# Minibinder design review: a Shinella alcohol dehydrogenase domain protein

The target is an alcohol dehydrogenase catalytic domain-containing protein from Shinella.

Target sequence: MPGGFAEYAVADVAFAVRLPSDVDPSTMVPVMCASVTAYCAIRRADLTAGERLAVDGCGGLGLYALQIATRMGVHMLAVDRNPAKLDHARRYGAAEVAVAGERLEQNLAANPGYHPGINSAPIPATWSAIVASIRPRGRIAASALMSEPVPLIQEWLTATGVAITGTGVGTRQEMREIVAMHARQPLLNPIEQIYLSRATDALVALEEGKAGGRFVIRY

Starting binder: SSVYIIRFQARSHEELIAQIDRTARRLYREAPPGEDVYVILDQAPERVLDEDGRLKRLIITVPIVVA

The predicted pose of the binder on its target:
């Protein structure tokens, strides 16, 4: 067993899927992880054509959610604290983009019009924007991984009838559907392959909101 | 193909990366011939502070794919 600052091995392999022989594994690796989770979030949000989707977080998970939802023909608002990430969000299908903050939250709360929301970033300001954007009886799919509590006022849930649900990792069937979707029309995959020597800088870039996508280290 | 979702905790970025590297190397040694290991860094680490506001630990969940 590891000691001290021990690593944790989660032997719960969510799924194993044999890749089609005509798919390059290097393009498929990012799809297997983030896109299945994003697809699961969309399914749990019960998104249908004609609805207005709010997505917080324009990182890897959020960008996959935008691309998948675009193929469903929905209007999307993408919210991030980093204006640079919003350029990517528009390229990946967001009809509207906005910088998270108190002014956006107030504007959304004055006229909430989004049916579902997807929470993909563990950041209070973007969570607040998603909450403010959701119309009565709307839905929020929570996919962010964070250890700290998310504040929630029960009176607000009662008054609005909003549903909030977790998303999990996704099922084998959801993975098969994403693989098929990618094979027909590739999901855009903004990755930067890096050497291990760059990994600390990569974590700092992610913290500072300067990463344009995801970093992959191949061993 | 296998996907491992592993939570790492440390007091510094360097220690997180060292733990991730050790895990990836172990998985590479155990992998079937011809498979590679991919470490995906797509989230900022979560910073956990103590009651005095000092950094207690960094937490990151990292997908590691053997394919």
């Amino acid at each position: 067993m590891p000691g001290g600052f021990a690593e944790y091995a989660v032997a719960d392999v969510a799924f194993a899927v044999r890749l089609p022989s005509d798919v390059d594994p290097s393009t498929m690796v990012p799809v297997m992880c983030a896109s299945v989770t994003a697809y699961c979030a969309i399914r749990r949000a019960d998104l249908t054509a004609g609805e207005r989707l709010a997505v917080d977080g324009c990182g890897g998970l959020g960008l996959y959610a935008l691309q998948i939802a675009t193929r469903m023909g929905v209007h999307m608002l993408a919210v991030d604290r980093n204006p640079a990430k919003l350029d990517h969000a528009r390229r990946y299908g967001a009809a509207e983009v906005a910088v998270a903050g108190e002014r956006l939250e107030q504007n959304l709360a004055a006229n909430p019009g989004y049916h579902p929301g997807i929470n993909s970033a563990p950041i209070p300001a973007t969570w607040s924007a998603i909450v403010a954007s959701i119309r009565p009886r709307g839905r929020i799919a929570a996919s962010a991984l964070m250890s700290e509590p998310v504040p929630l006022i029960q009176e607000w849930l009662t008054a609005t009838g909003v549903a909030i649900t977790g998303t999990g990792v996704g099922t084998r069937q959801e993975m098969r559907e994403i693989v098929a979707m990618h094979a027909r029309q590739p999901l855009l995959n903004p990755i930067e392959q890096i050497y291990l020597s760059r990994a600390t800088d990569a974590l700092v870039a992610l913290e500072e909101g300067k990463a344009g996508g995801r970093f992959v280290i191949r061993y | 193909s296998s996907v491992y979702i592993i939570r790492f905790q440390a007091r510094s970025h360097e220690e997180l990366i060292a733990q991730i590297d050790r895990t990836a190397r172990r998985l590479y040694r155990e992998a079937p011939p011809g498979e590679d290991v991919y470490v995906i860094l797509d989230q900022a680490p979560e910073r956990v502070l103590d009651e005095d506001g000092r950094l207690k630990r960094l937490i990151i969940t990292v997908p590691i794919v053997v394919a």

Every structure and binding effect here comes from computation rather than experiment.

## The second strand and its neighbours

The predicted verdict on F8H+Q19I+V39I+L41Y is essentially unchanged binding, so the starting design remains the baseline. On the binder's second strand, I39 and Y41 preserve the backbone hydrogen bonds to target I217 and F215, while Y41 trades target A199 for I217. H8 finds target A11, and I19 moves from target F5 to V10.

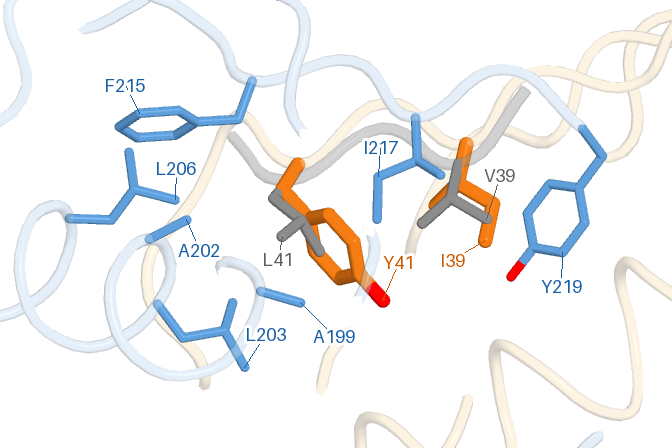
L41Y and V39I near target L203, F215 and I217, with old side chains gray, new ones orange and target residues blue. Each close-up shows one of several predicted models, with close polar atoms joined by dashes; the text counts only contacts that most of the models share.

The model suggests that R25H+L41A+E46K leaves affinity lower than before. A41 still pairs with the target backbone but no longer reaches A199 or L203, probably leaving hydrophobic surface uncovered. On the third strand, K46 loses the glutamate's hydrogen bonds to target S147. In the helix, H25 stays against target Y219.

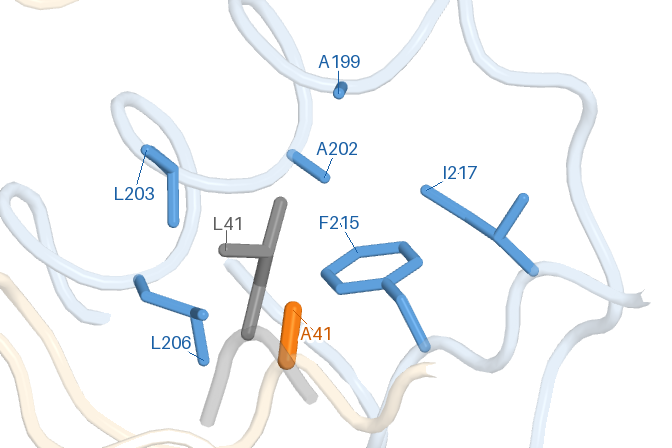
L41A beside target A199, L203 and F215.

For Q19I+V39L+D42L+E46Q, the predicted binding outlook is neutral. Loop residue L42 exchanges a salt bridge with target R214 for nonpolar contact around P30 and C33, and Q46 lets go of target S147. L39 adds contact with target I217, and I19 lies along target A9 to A11. The binder also shifts, so gains and losses may cancel.

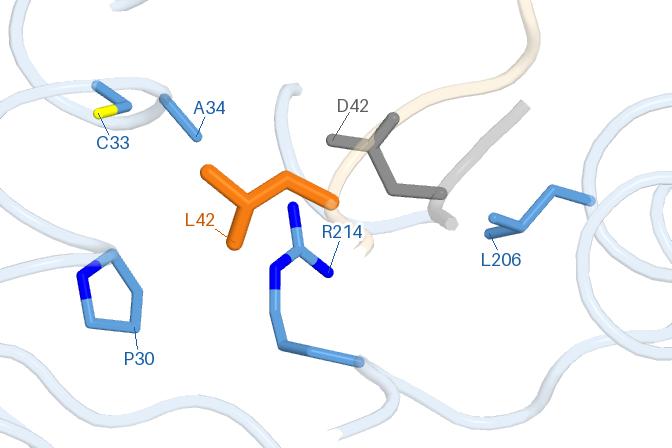
D42L among target P30, C33 and R214.

Mutant V39Y+D42F+E46L is expected to bind about as strongly as the baseline. Y39 extends to target L196, F42 covers target C33 and A34 without the salt bridge, and L46 disengages. The binder again moves, and its D36 loses a salt bridge to target R218. The added nonpolar contact brings no net benefit.

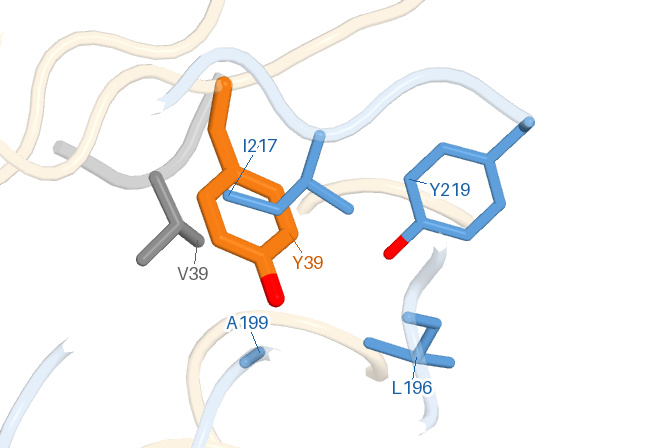
V39Y beside target L196, I217 and Y219.

Relative to the baseline, I17F+R25L+I40L makes the modelled interaction neither clearly stronger nor weaker. In the helix, F17 trades target L203 for I217, and L25 still rests on target Y219. L40 adds target V29 and V216, but binder H13 and A44 lose their packing against target E207.

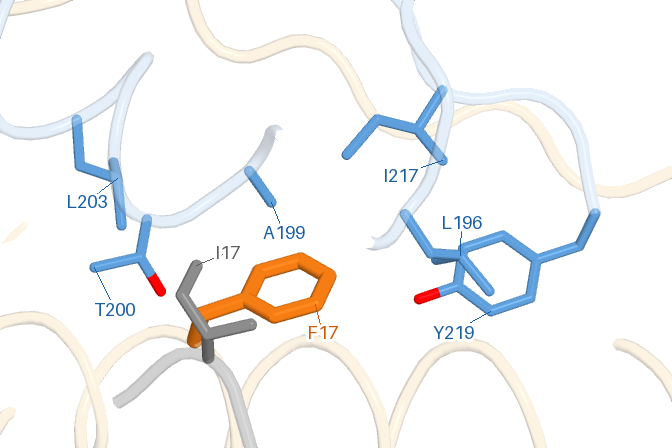
I17F near target L196, A199, L203 and I217.

## The loop, the fourth strand and the strand pairing

The predicted verdict on I40V+D42E+T61Y is improved binding, and this mutant becomes the baseline. E42 retains the salt bridge to target R214, and Y61, on the fourth strand, meets target L145 as threonine did. V40 leaves target C33 and only grazes its neighbours. The contacts do not explain the gain, though a longer acid may reach the arginine more comfortably and a ring may cover the leucine better.

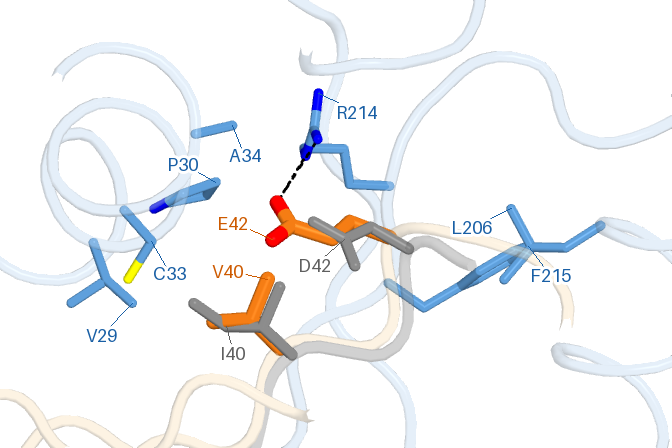
D42E and I40V near target V29, C33 and R214.

The model suggests that V37W+Y38I+L41F lowers affinity. W37 keeps its backbone bond to target Y219 but stops packing against it, as does binder Y28. I38 gives up target V29 and V216. F41 adds contact with target F215 and I217, and since tyrosine was tolerated there, the losses at 37 and 38 are the likelier cause.

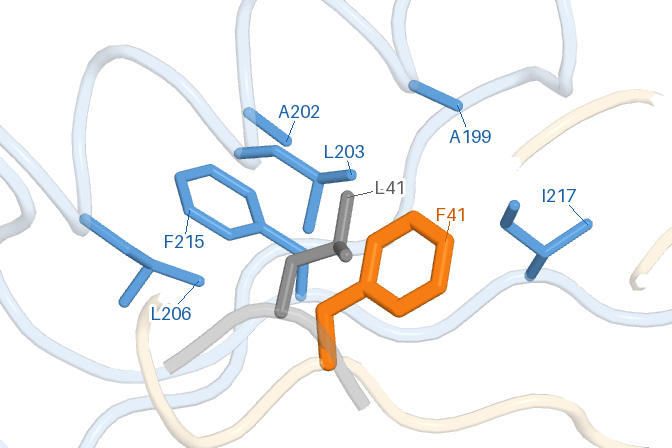
L41F among target A199, L203, F215 and I217.

For R7N+R22K+V39Q, the predicted binding outlook is negative. N7 gains a backbone bond to target D12, and K22 brushes target Y8. Q39 hydrogen-bonds to target Y219 in place of valine's nonpolar contact. Isoleucine, leucine and tyrosine all appeared at 39 in neutral mutants, so burying an amide may cost more than its bond returns.

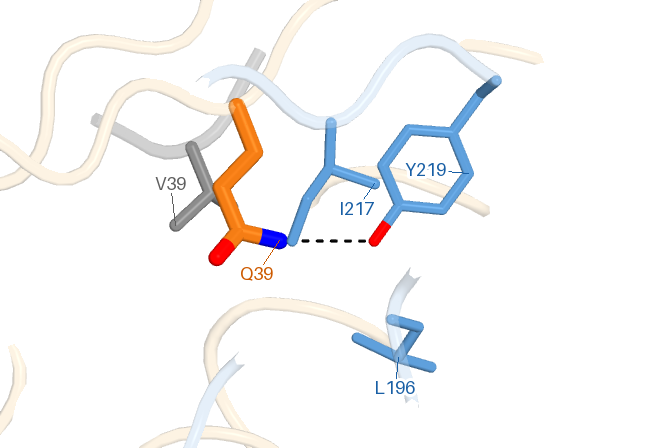
V39Q beside target L196, I217 and Y219.

Mutant I5V+V39E+L41W+Y61V is expected to bind far more weakly than the baseline. E39 hydrogen-bonds to target Y219 but places a charge against hydrophobic I217. W41 adds target A202 and I217, yet may be too bulky. V61 loses target L145, and binder E46 loses its bonds to target S147. V5 gains contact with target A14 and F15. No one swap can be assigned the drop.

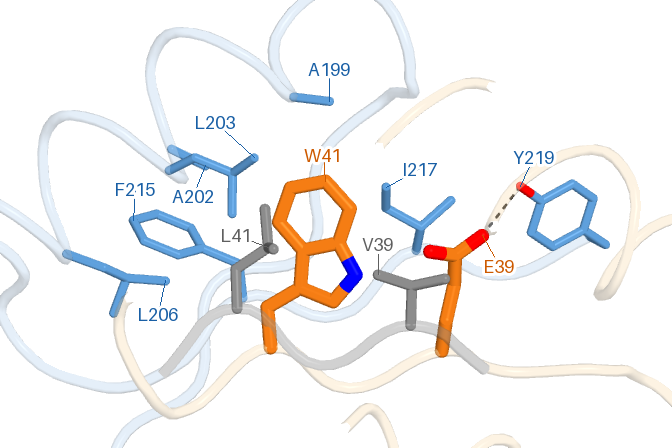
L41W and V39E near target A202, L203, I217 and Y219.

## The helix and the interface margins

Relative to the baseline, R26L+P45L+I59E makes the modelled interaction weaker. L26 touches target Y8 as arginine did, while E59 loses a faint contact with target S147. In the loop, L45 keeps target E207 but leaves L203, and binder A44 leaves target L206. Proline may hold this loop against the target helix; a new salt bridge from binder R47 to target E207 does not compensate.

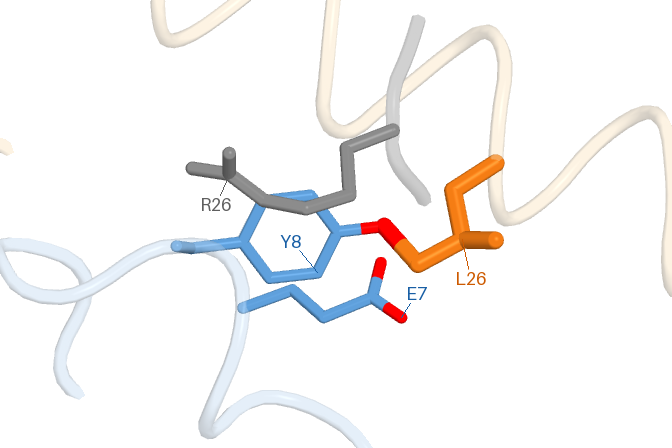
R26L beside target E7 and Y8.

The predicted verdict on H13N+D36L+E42T+P45I is reduced binding. N13 loses histidine's contact with target L203 and its hydrogen bond to E207. L36 and T42 still touch target R218 and R214, respectively, but cannot form salt bridges. I45 leaves target E207, and binder A44 again slips off target L206. Earlier neutral mutants lacked both salt bridges, so the changes at 13 and 45 may matter too.

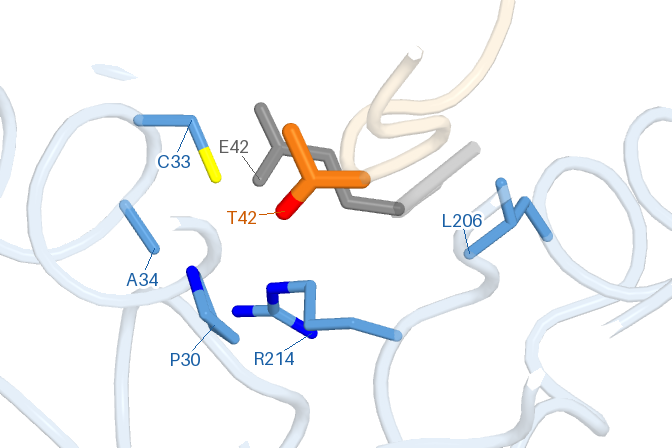
E42T near target C33, A34 and R214.

The model suggests that V3A+I5Q+Y61R leaves affinity below the baseline's. On the first strand, A3 and Q5 gain backbone bonds to target V17, A14 and F15. R61, however, leaves target L145 and only skims V169. Losing the ring's nonpolar contact plausibly outweighs the extra pairing.

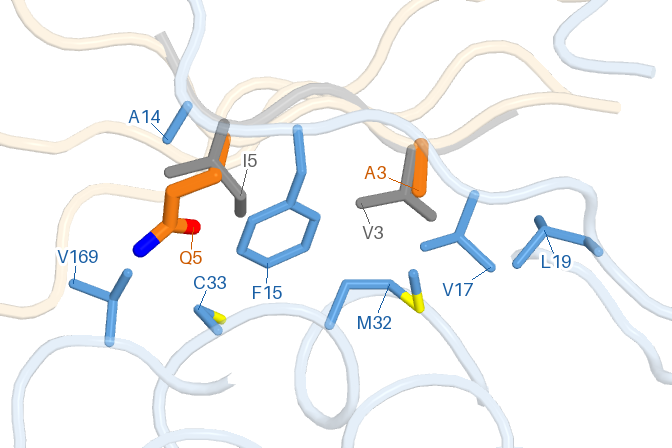
I5Q and V3A near target A14, F15 and V17, with the old binder overlaid on the new pose.

For S2E+E46Q+Y61T, the predicted binding outlook is negative. E2 remains peripheral, near target V17 and R18. Q46 loses the bonds to target S147, and the restored T61 makes only slight contact with target C33, away from L145. Because E46Q also appeared in a neutral mutant, suspicion falls more on removing the tyrosine.

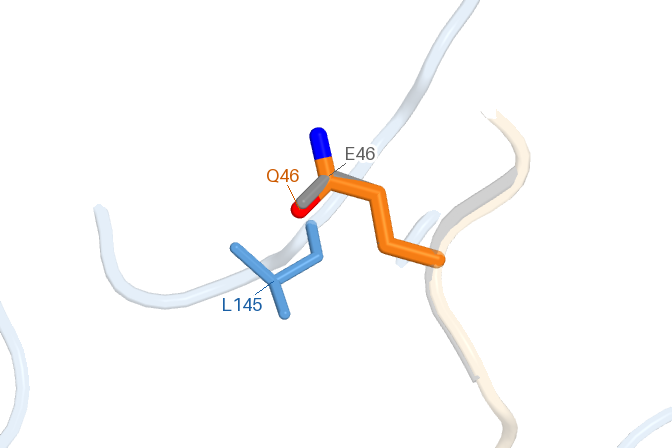
E46Q near target L145, with the old binder overlaid on the new pose.

Mutant L16M+Y28K+Q43E+Y61W is expected to bind more strongly and becomes the baseline. In the helix, M16 settles against target L203, which leucine only grazed. K28 hydrogen-bonds to the backbone of Y219, the target's last residue, where a positive charge could suit the chain end. E43 bonds to the backbone of target L61, and binder W61 keeps a ring against target L145. Any of these could contribute.

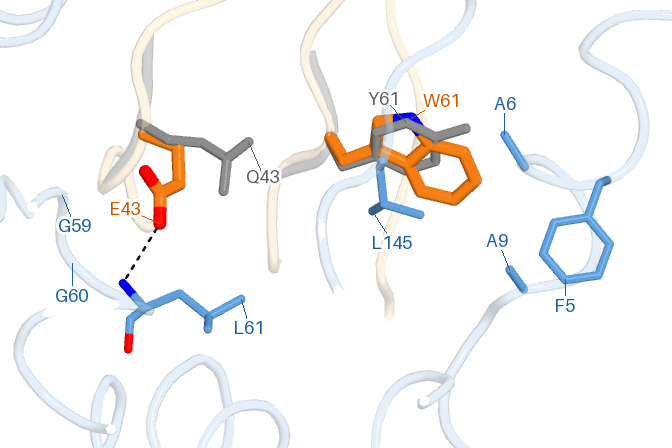
Y61W and Q43E near target G60, L61 and L145.

Relative to this baseline, R25E+V37A+V48Y makes the modelled interaction weaker. E25 still lies against target Y219, A37 keeps its backbone bond to that residue, and Y48 gains contact with target E148. Binder M16, however, loses target L203. An acid near the target's chain end might also be unfavorable, but the contacts leave the cause uncertain.

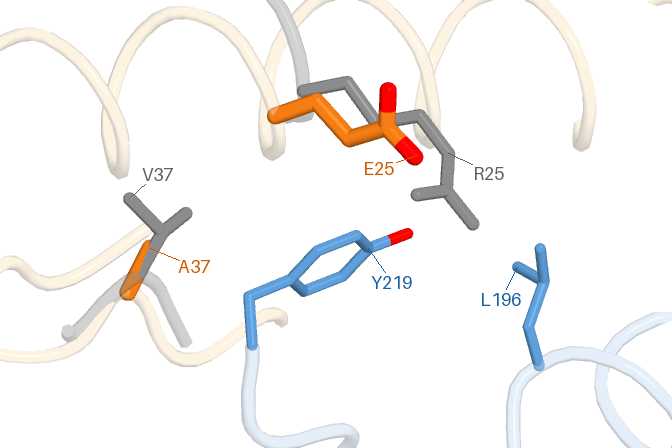
R25E and V37A near target L196 and Y219.

## The whole complex

The best design carries I40V+D42E+T61Y followed by L16M+Y28K+Q43E+Y61W. Its predicted binding is far better than the starting binder's, and its interface is modelled with confidence.

Final binder: SSVYIIRFQARSHEEMIAQIDRTARRLKREAPPGEDVYVVLEEAPERVLDEDGRLKRLIIWVPIVVA

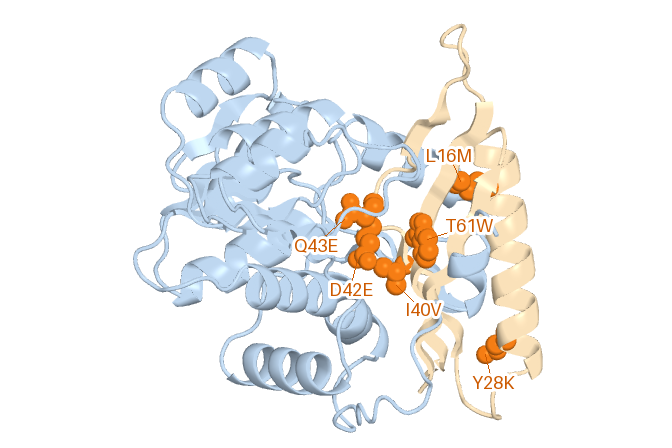
The final complex, with the target pale blue, the binder pale orange and side chains that differ from the start as orange spheres.

## What this target wants

The predictions favor a binder strand whose positions 37, 39 and 41 pair through the backbone with target Y219, I217 and F215. They favor valine or another largely nonpolar residue at 39, leucine at 41 against target A199 and L203, and tyrosine at 38 over target V29 and V216.

On the binder's helix, the preferred arrangement has H13 bonding to target E207, hydrophobic M16 and I17 covering L203, and D21 and K28 bonding to Y219. Acids at binder 36 and 42 complement target R218 and R214, and E43 and E46 bond to target L61 and S147, although those at 36, 42 and 46 look partly replaceable. Both improved mutants place an aromatic residue at binder 61 against target L145.

The predictions argue against glutamine or glutamate at 39, alanine or tryptophan at 41, replacing H13 or P45, and small or charged residues in place of the ring at 61. Every swap came with others, so these preferences are inferences from combinations.